# Nanobody mutations against a DUF4258 domain-containing protein

Target, a DUF4258 domain-containing protein: MKIEFTDHAEDKFLILEEHNFLIDKETVIKTINEPDKTVAGRKGRLIAQKAIDEKHLLRVVYEIKNYRIIIVTFYPTRRSRHEDKI

Starting nanobody (both chains are numbered sequentially): QVQLVESGGGLAQAGGSLRLSCAASGRTSRTLHMAWFRQPPGKEREFVAAGHWSSGGTYYADSVKGRFTISRDNAKNTVYLQMNSLKPEDTAVYYCAALVRNPRNIFEYEWYWGQGTQVTVSS

Here is the predicted structure of the unmutated complex.
């Protein structure tokens, strides 16, 4: 079975590149495979979080629905002492 | 391959409790999520609860939230489902499942299943 991306998630790669963030699909998948932290999100979604460099985390919102992993969206955020807590 | 063995099923009264165990063996390092599913009599198999294998994040179906708790004993590679406040509607065959990453393609995954354990809740 293959991991799926929503249309919104697919669009995020270009949007982030326009803002000088180059994130590829491999980085998104590594975040859900080996997260620093995973928490429950709204509507039965999951949020995986992983440091991607010294200044930034990647947050990936995904769900498991009908036995399938679906990437809903993702975004980088700046690291802070509160956000690095595991 | 990961191999999964459930235990702890049985008969309970409404309002009672049971604890299911799932022993994982074999190649567990590629496991992303461990989950519990159930199949009520005459119905399709449905999601119950899951936890992220390495990070421990958990999530639950609405029908069991607040009553069931998934947990893991890292030392024993065992996942538990603590079932409290049992209802007759919880009667089902309960399956342990592992969502496992493909080692040759990180974009691919596979589900592995235990044999199932019967839970019966009488009124």
């Amino acid at each position: 079975m293959k991991i799926e991306f929503t249309d919104h998630a697919e669009d995020k790669f270009l949007i982030l590149e326009e803002h000088n963030f180059l994130i590829d699909k491999e980085t998104v998948i590594k975040t859900i495979n080996e997260p620093d932290k995973t928490v429950a999100g709204r509507k039965g979604r999951l949020i995986a979080q992983k440091a991607i460099d010294e200044k930034h985390l990647l947050r990936v919102v995904y769900e498991i629905k009908n036995y399938r992993i679906i990437i809903v969206t993702f975004y980088p955020t700046r690291r802070s002492r509160h956000e690095d807590k595991i | 391959q990961v191999q999964l063995v459930e235990s702890g099923g049985g008969l309970a009264q409404a309002g009672g409790s049971l604890r299911l165990s799932c022993a994982a063996s074999g190649r567990t390092s590629r496991t992303l999520h461990m989950a519990w599913f159930r199949q009520p009599p005459g119905k399709e198999r449905e999601f119950v609860a899951a936890g992220h294998w390495s990070s421990g994040g958990t999530y639950y179906a609405d029908s069991v939230k607040g009553r069931f708790t998934i947990s893991r004993d890292n030392a024993k590679n065992t996942v538990y489902l603590q079932m409290n406040s049992l209802k007759p509607e919880d009667t089902a065959v309960y399956y342990c499942a592992a969502l496992v990453r493909n080692p040759r393609n990180i974009f691919e995954y596979e589900w592995y299943w235990g044999q199932g354990t019967q839970v019966t809740v009488s009124s």

Every structure and binding outcome described here comes from computation, not from experiment.

## Trial 1: Tyr59Trp and Tyr109Trp

With Tyr59Trp in CDR2 and Tyr109Trp in CDR3, predicted affinity rises over the starting design. The larger ring at 59 keeps the target's Leu46 and also reaches Gly44 and Ile64. Trp109 retains a backbone hydrogen bond to the target's Met1 and packing against Ile3 and Ile69, but trades Lys2 and Arg68 for Ile32, Tyr62 and a hydrogen bond to Asn33. Wider hydrophobic coverage may explain the gain, though neither mutation is isolated. This design becomes the current lead.

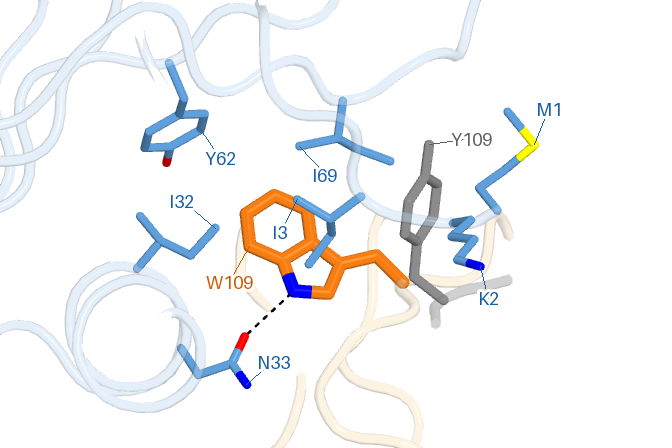
Tyr109Trp, with the old side chain gray, the new one orange, and target residues including Met1, Ile3, Ile32 and Asn33 blue. Here and below, any dashes link polar atoms that lie close in one sampled model; some don't hold up in repeat predictions, and the text doesn't count them.

## Trial 2: His52Asn and Arg101Leu

Pairing His52Asn in CDR2 with Arg101Leu in CDR3 has a strongly negative predicted effect. In the current lead, His52 rests against the target's Thr38, while Arg101 bonds to the Asn33 backbone and forms a salt bridge with Glu34. Leucine's side chain can make neither polar interaction, but the mutant yields no reliable complex, so the cause stays open.

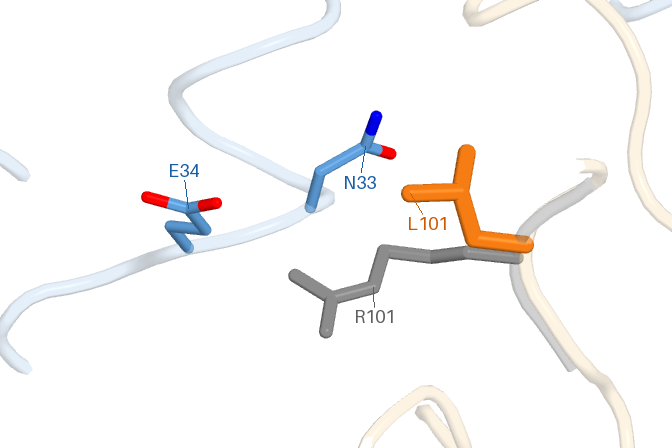
Arg101Leu beside the target's Asn33 and Glu34.

## Trial 3: Ser55Val

Ser55Val, in CDR2, makes predicted affinity fall sharply. Serine donates or accepts hydrogen bonds through its hydroxyl, and here it bonds to the backbone of the target's Thr38. Valine merely packs against that residue. The exposed edge of this strand seems to suit a small polar partner.

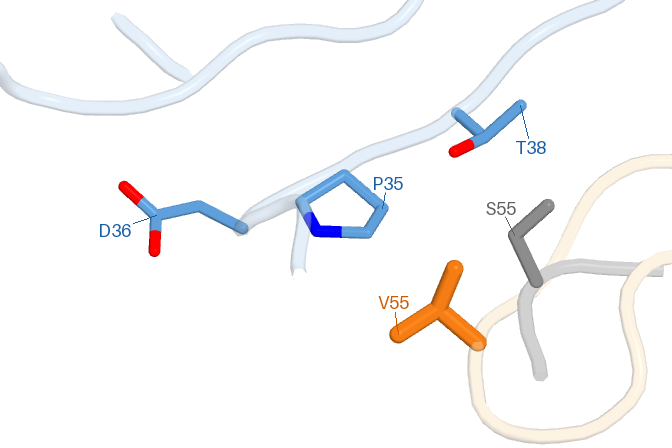
Ser55Val near the target's Pro35, Asp36 and Thr38.

## Trial 4: His52Leu

His52Leu is predicted to be harmless but brings no gain, so the current lead stands. Leucine keeps the contact with the target's Thr38 and adds Leu46. That may offset losses elsewhere, including the hydrogen bonds from the binder's Ser55 to Thr38 and Arg101 to Asn33. Since the Ser55 bond disappears here without a net penalty, it may not fully explain the valine result.

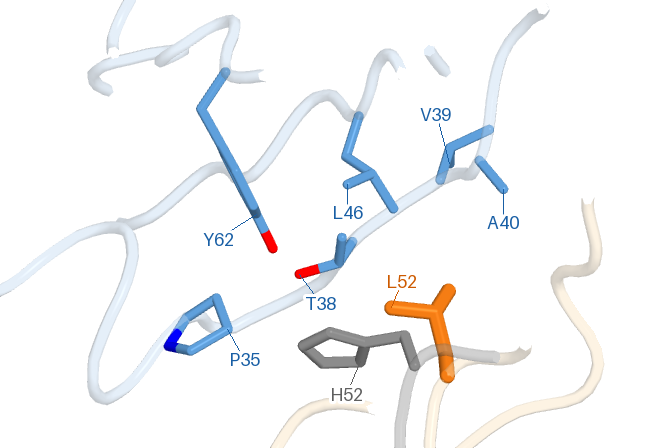
His52Leu among target residues including Thr38, Leu46 and Tyr62.

## Trial 5: Ile106Thr

The predicted effect of Ile106Thr, in CDR3, is strongly negative. Isoleucine lies against Glu26 and Ile29 on a target helix, and its backbone bonds to Asn33. Threonine is similarly branched but shorter and polar, so it probably covers this patch poorly. The model cannot place the mutant with confidence.

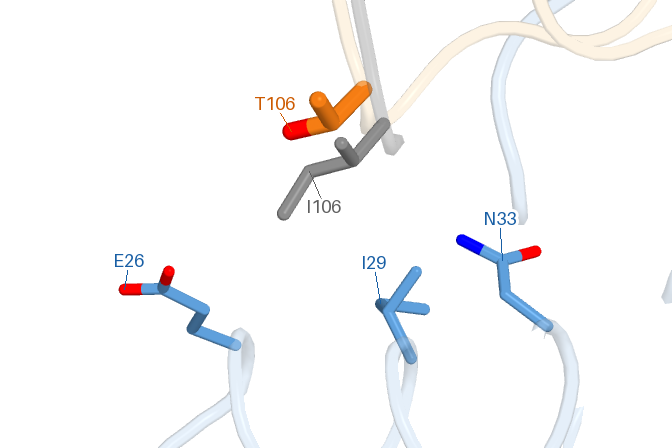
Ile106Thr by the target's Glu26, Ile29 and Asn33.

## Trial 6: Ile106Glu

Predicted affinity falls steeply with Ile106Glu. The backbone bond to the target's Asn33 survives, but packing against Glu26 and Ile29 is gone. Repulsion from Glu26 may contribute, although lost hydrophobic contact is the explanation that also fits threonine.

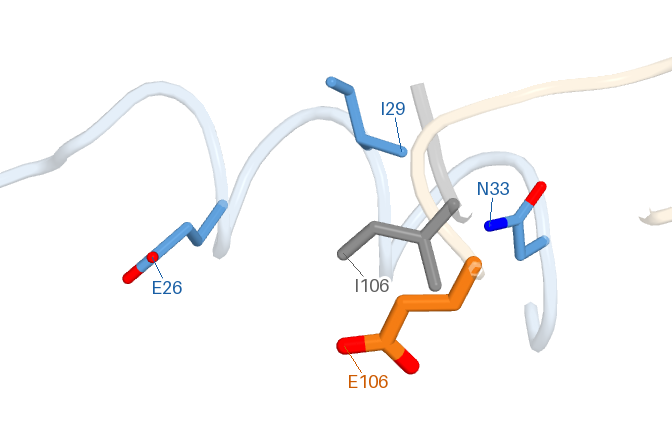
Ile106Glu facing the target's Glu26, Ile29 and Asn33.

## Trial 7: His33Trp and Phe107Tyr

His33Trp in CDR1 and Phe107Tyr in CDR3 are together predicted to be helpful, and both enter the current lead. Trp33 preserves histidine's hydrogen bond to the target's Tyr62 and its contact with Leu46, while exchanging packing on Tyr62 and Ile64 for Thr38. An indole offers a broad surface with a hydrogen-bond donor, which may suit this partly polar site. Tyr107 keeps the backbone bond to the target's Ile3 and the contact with Ile29, but loses Lys25. This trial cannot divide the credit.

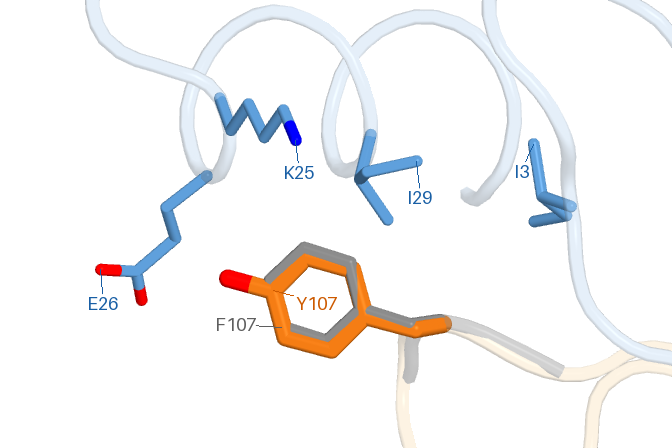
Phe107Tyr beside the target's Ile3, Lys25, Glu26 and Ile29.

## Trial 8: Tyr107Met and Glu108Leu

The neighboring CDR3 mutations Tyr107Met and Glu108Leu are predicted to be very harmful. Before the change, Tyr107 engages the target's Ile3 and Ile29, and Glu108 touches Met1. No dependable bound structure emerges afterward. Replacing a rigid ring with a flexible chain could loosen this segment, but losing the glutamate could matter as much.

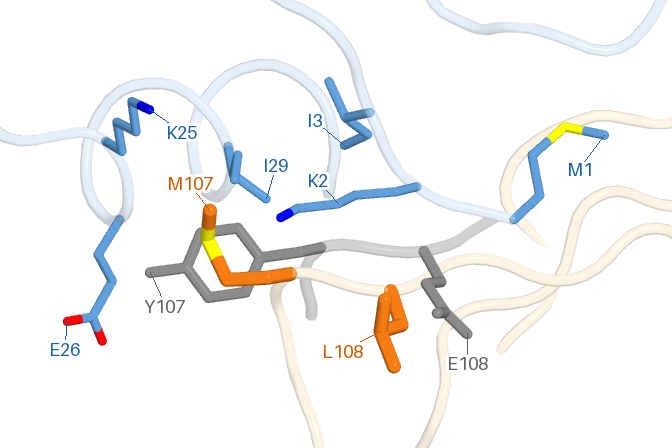
Tyr107Met and Glu108Leu near the target's Met1, Lys2, Ile3 and Ile29.

## Trial 9: Trp109Tyr

Trp109Tyr restores the starting residue, and predicted affinity rises, making this the current lead. Tyrosine gives up the target's Ile32, Asn33 and Tyr62, but regains packing on Met1, Lys2 and Arg68 and a hydrogen bond to the Ile69 backbone. It appears to bridge the target's N-terminus and the strand at Ile69 better than tryptophan does. This suggests that Trp59 drove the gain in the first trial, although the background has since changed.

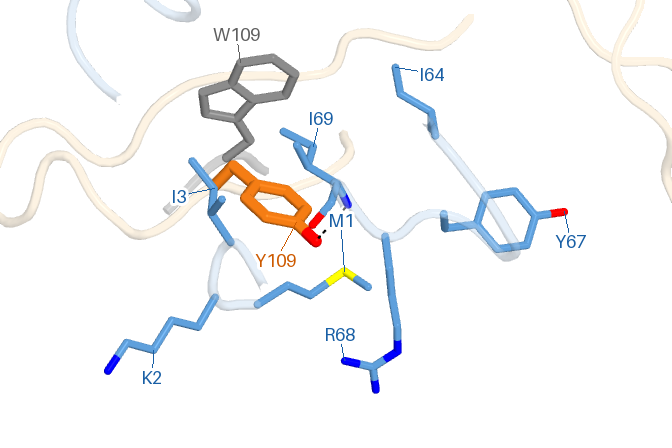
Trp109Tyr among target residues including Met1, Lys2, Ile3, Arg68 and Ile69.

## Trial 10: Tyr107Phe

Reverting with Tyr107Phe leaves predicted affinity about level, and tyrosine stays. In this background both residues pack against the target's Lys25 and Ile29 and make the backbone bond to Ile3. The hydroxyl seems dispensable, which points to Trp33 as the likelier source of the gain in trial 7.

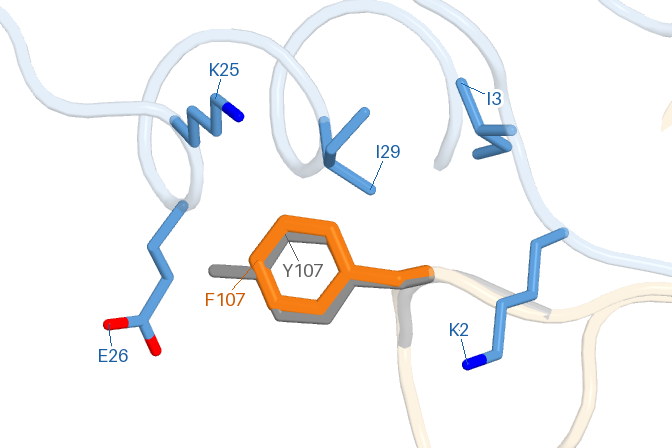
Tyr107Phe next to the target's Ile3, Lys25 and Ile29.

## Trial 11: Ser55Gly

For Ser55Gly, the predicted effect is strongly negative. Serine packs against the target's Lys37 and bonds to the Thr38 backbone, whereas glycine only grazes them. The binder's Trp59 also loses contact with Ala40. With both a larger and a smaller residue scoring poorly, serine's combination of size and polarity seems to matter.

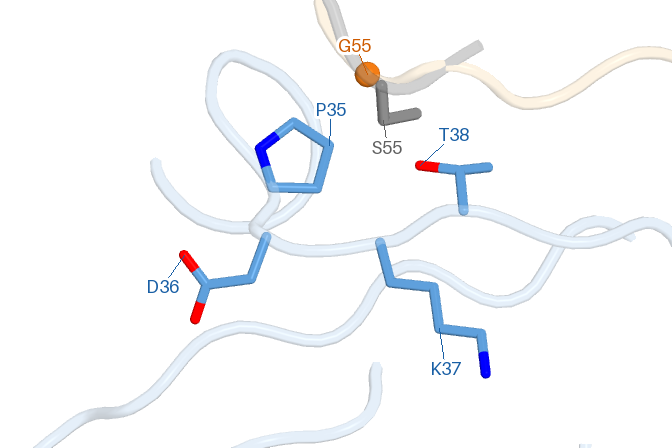
Ser55Gly alongside the target's Lys37 and Thr38.

## Trial 12: Gly57Glu and Arg101Lys

Gly57Glu in CDR2 and Arg101Lys in CDR3 bring a large fall in predicted affinity. Where glycine hardly meets the target's Thr38, glutamate packs against Thr38 and Val39. Lysine keeps arginine's contact with Asn33 and bonds to its backbone. Meanwhile the binder's Trp33 loses Thr38 and Ser55 loses Lys37. A side chain at 57 may displace its neighbors, though the lysine cannot be ruled out.

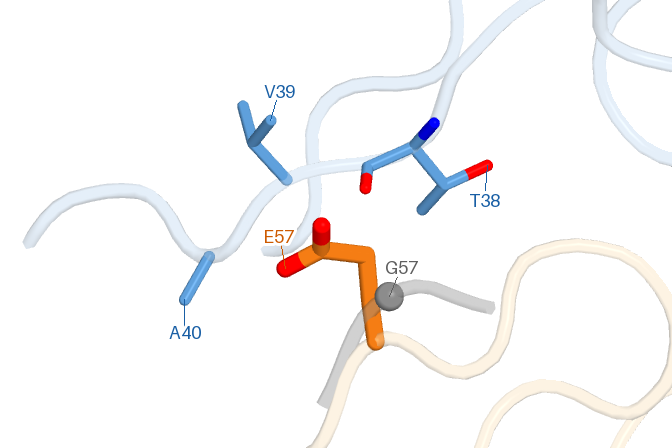
Gly57Glu against the target's Thr38, Val39 and Ala40.

## Trial 13: Ile106Gly and Tyr109Trp

Combining Ile106Gly with Tyr109Trp is predicted to be severely harmful, and the resulting complex is too uncertain to interpret. Glycine removes the side chain that covers the target's Glu26 and Ile29, while tryptophan replaces the tyrosine that spans Met1 and Ile69. Earlier trials suggest that both contribute.

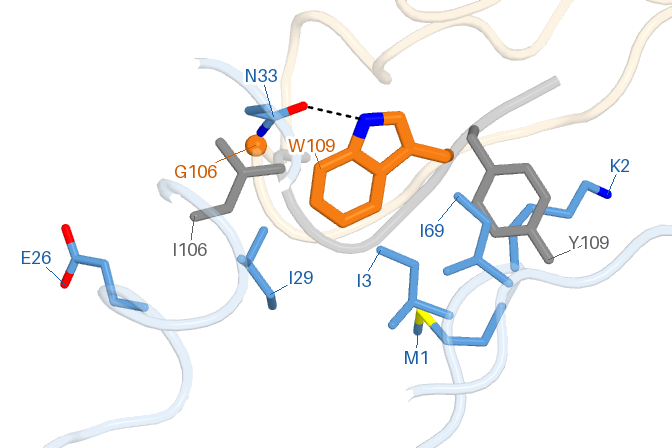
Ile106Gly and Tyr109Trp with target residues including Met1, Ile3, Ile29 and Ile69.

## Trial 14: Thr58Val and Leu99Phe

Predicted affinity falls far below the current lead with Thr58Val in CDR2 and Leu99Phe in CDR3. Thr58 only brushes the target's Ala40, while Leu99 packs against Ile69. Phenylalanine may be too bulky there, but without a trustworthy model of the mutant complex, the contacts cannot settle the cause.

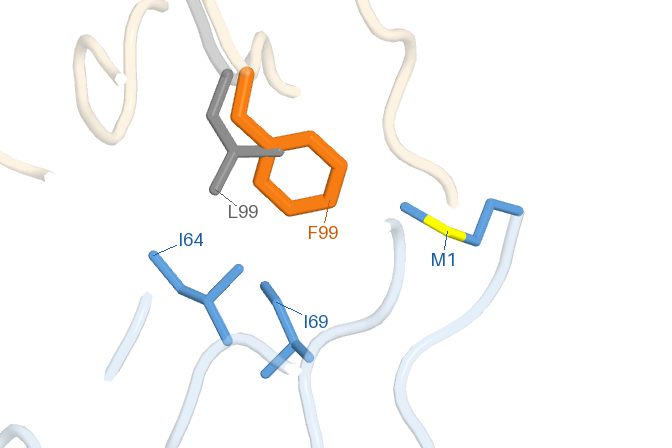
Leu99Phe near the target's Met1, Ile64 and Ile69.

## Trial 15: Ser54Ile

Ser54Ile, in CDR2, is predicted to be neutral and is not kept. Serine makes only a glancing contact with the target's Pro35, and isoleucine packs against Glu34. A hydrophobic group beside a charged residue at the margin of the site probably gains little.

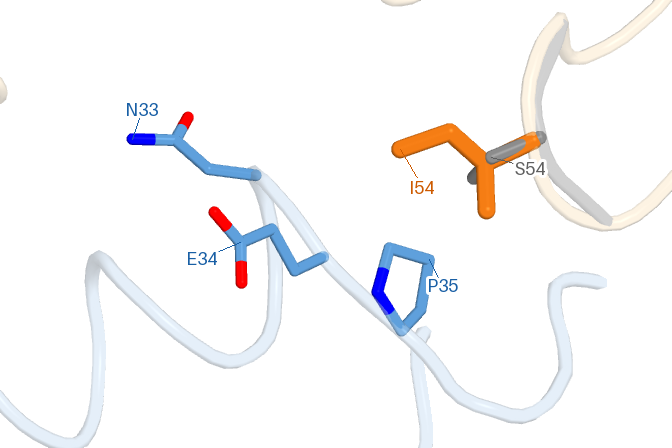
Ser54Ile by the target's Asn33, Glu34 and Pro35.

## Trial 16: Leu32Ile and Gly57Tyr

Leu32Ile in CDR1 and Gly57Tyr have a strongly negative predicted effect. Both isomers at 32 touch the target's Asn33. Tyr57 reaches well beyond glycine, to Thr38, Val39, Ala40 and Leu46, but the binder's Trp33 and His52 lose Thr38, and Ser55 loses Lys37. The resemblance to trial 12 suggests crowding at 57, although neither trial tests that position alone.

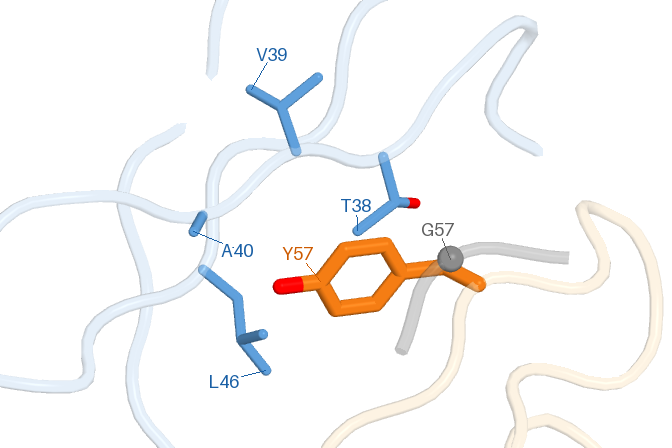
Gly57Tyr against the target's Thr38, Val39, Ala40 and Leu46.

## Trial 17: Ser54Gly and Tyr109Arg

With Ser54Gly and Tyr109Arg, predicted affinity falls markedly, and no convincing bound arrangement is found. Ser54 has little contact to lose, so suspicion rests on position 109. Arginine would replace a ring that packs against the target's Ile3 and Ile69 with a positive charge near Lys2 and Arg68. Added loop flexibility from glycine could also contribute.

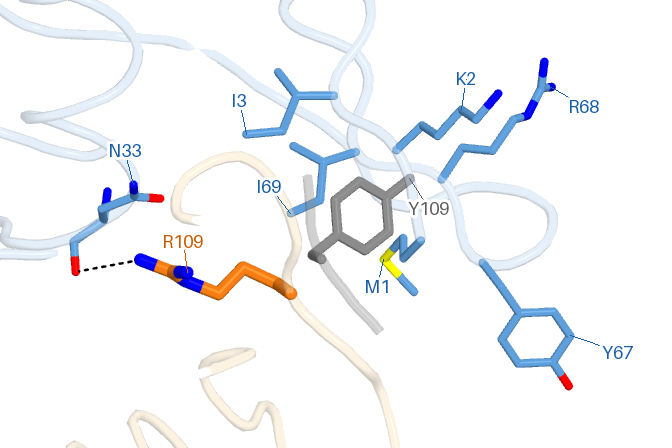
Tyr109Arg near the target's Lys2, Ile3, Arg68 and Ile69.

## The best design and what the target favors

The best design, from trial 9, carries His33Trp, Tyr59Trp and Phe107Tyr. Its interface is modelled with confidence, and its predicted affinity is far above that of the starting nanobody.

Final sequence: QVQLVESGGGLAQAGGSLRLSCAASGRTSRTLWMAWFRQPPGKEREFVAAGHWSSGGTWYADSVKGRFTISRDNAKNTVYLQMNSLKPEDTAVYYCAALVRNPRNIYEYEWYWGQGTQVTVSS

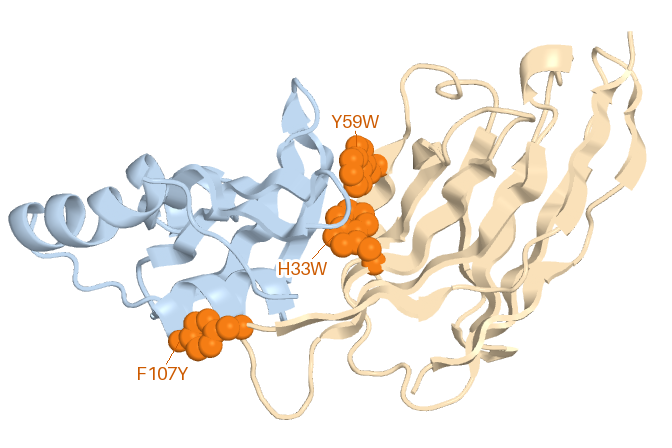
The final complex, with the target pale blue, the binder pale orange, and side chains that differ from the start as orange spheres.

In CDR3, the predictions favor hydrophobic isoleucine at 106 and either phenylalanine or tyrosine at 107, covering the target's helix around Ile29. Tyrosine is preferred to tryptophan at 109, where it links the target's N-terminus to Ile69. Backbone bonds from 107 and 109 to Ile3 and Met1 hold this segment in place. The binder's Phe37, Arg45, Trp111 and Trp113 surround the target's Tyr67, but their preferences are untested.

On the target's strands around Thr38, Leu46 and Tyr62, the predictions favor tryptophans at binder positions 33 and 59, with small, polar serine at 55. Position 52 tolerates leucine, and 54 tolerates isoleucine.

The clearest changes to avoid are polar or charged replacements at 106 and the loss of Ser55. Paired mutations also argue, less firmly, for keeping Gly57, Leu99, Arg101 and the rings at 107 and 109. New contacts do not appear to help when they displace those the binder already makes.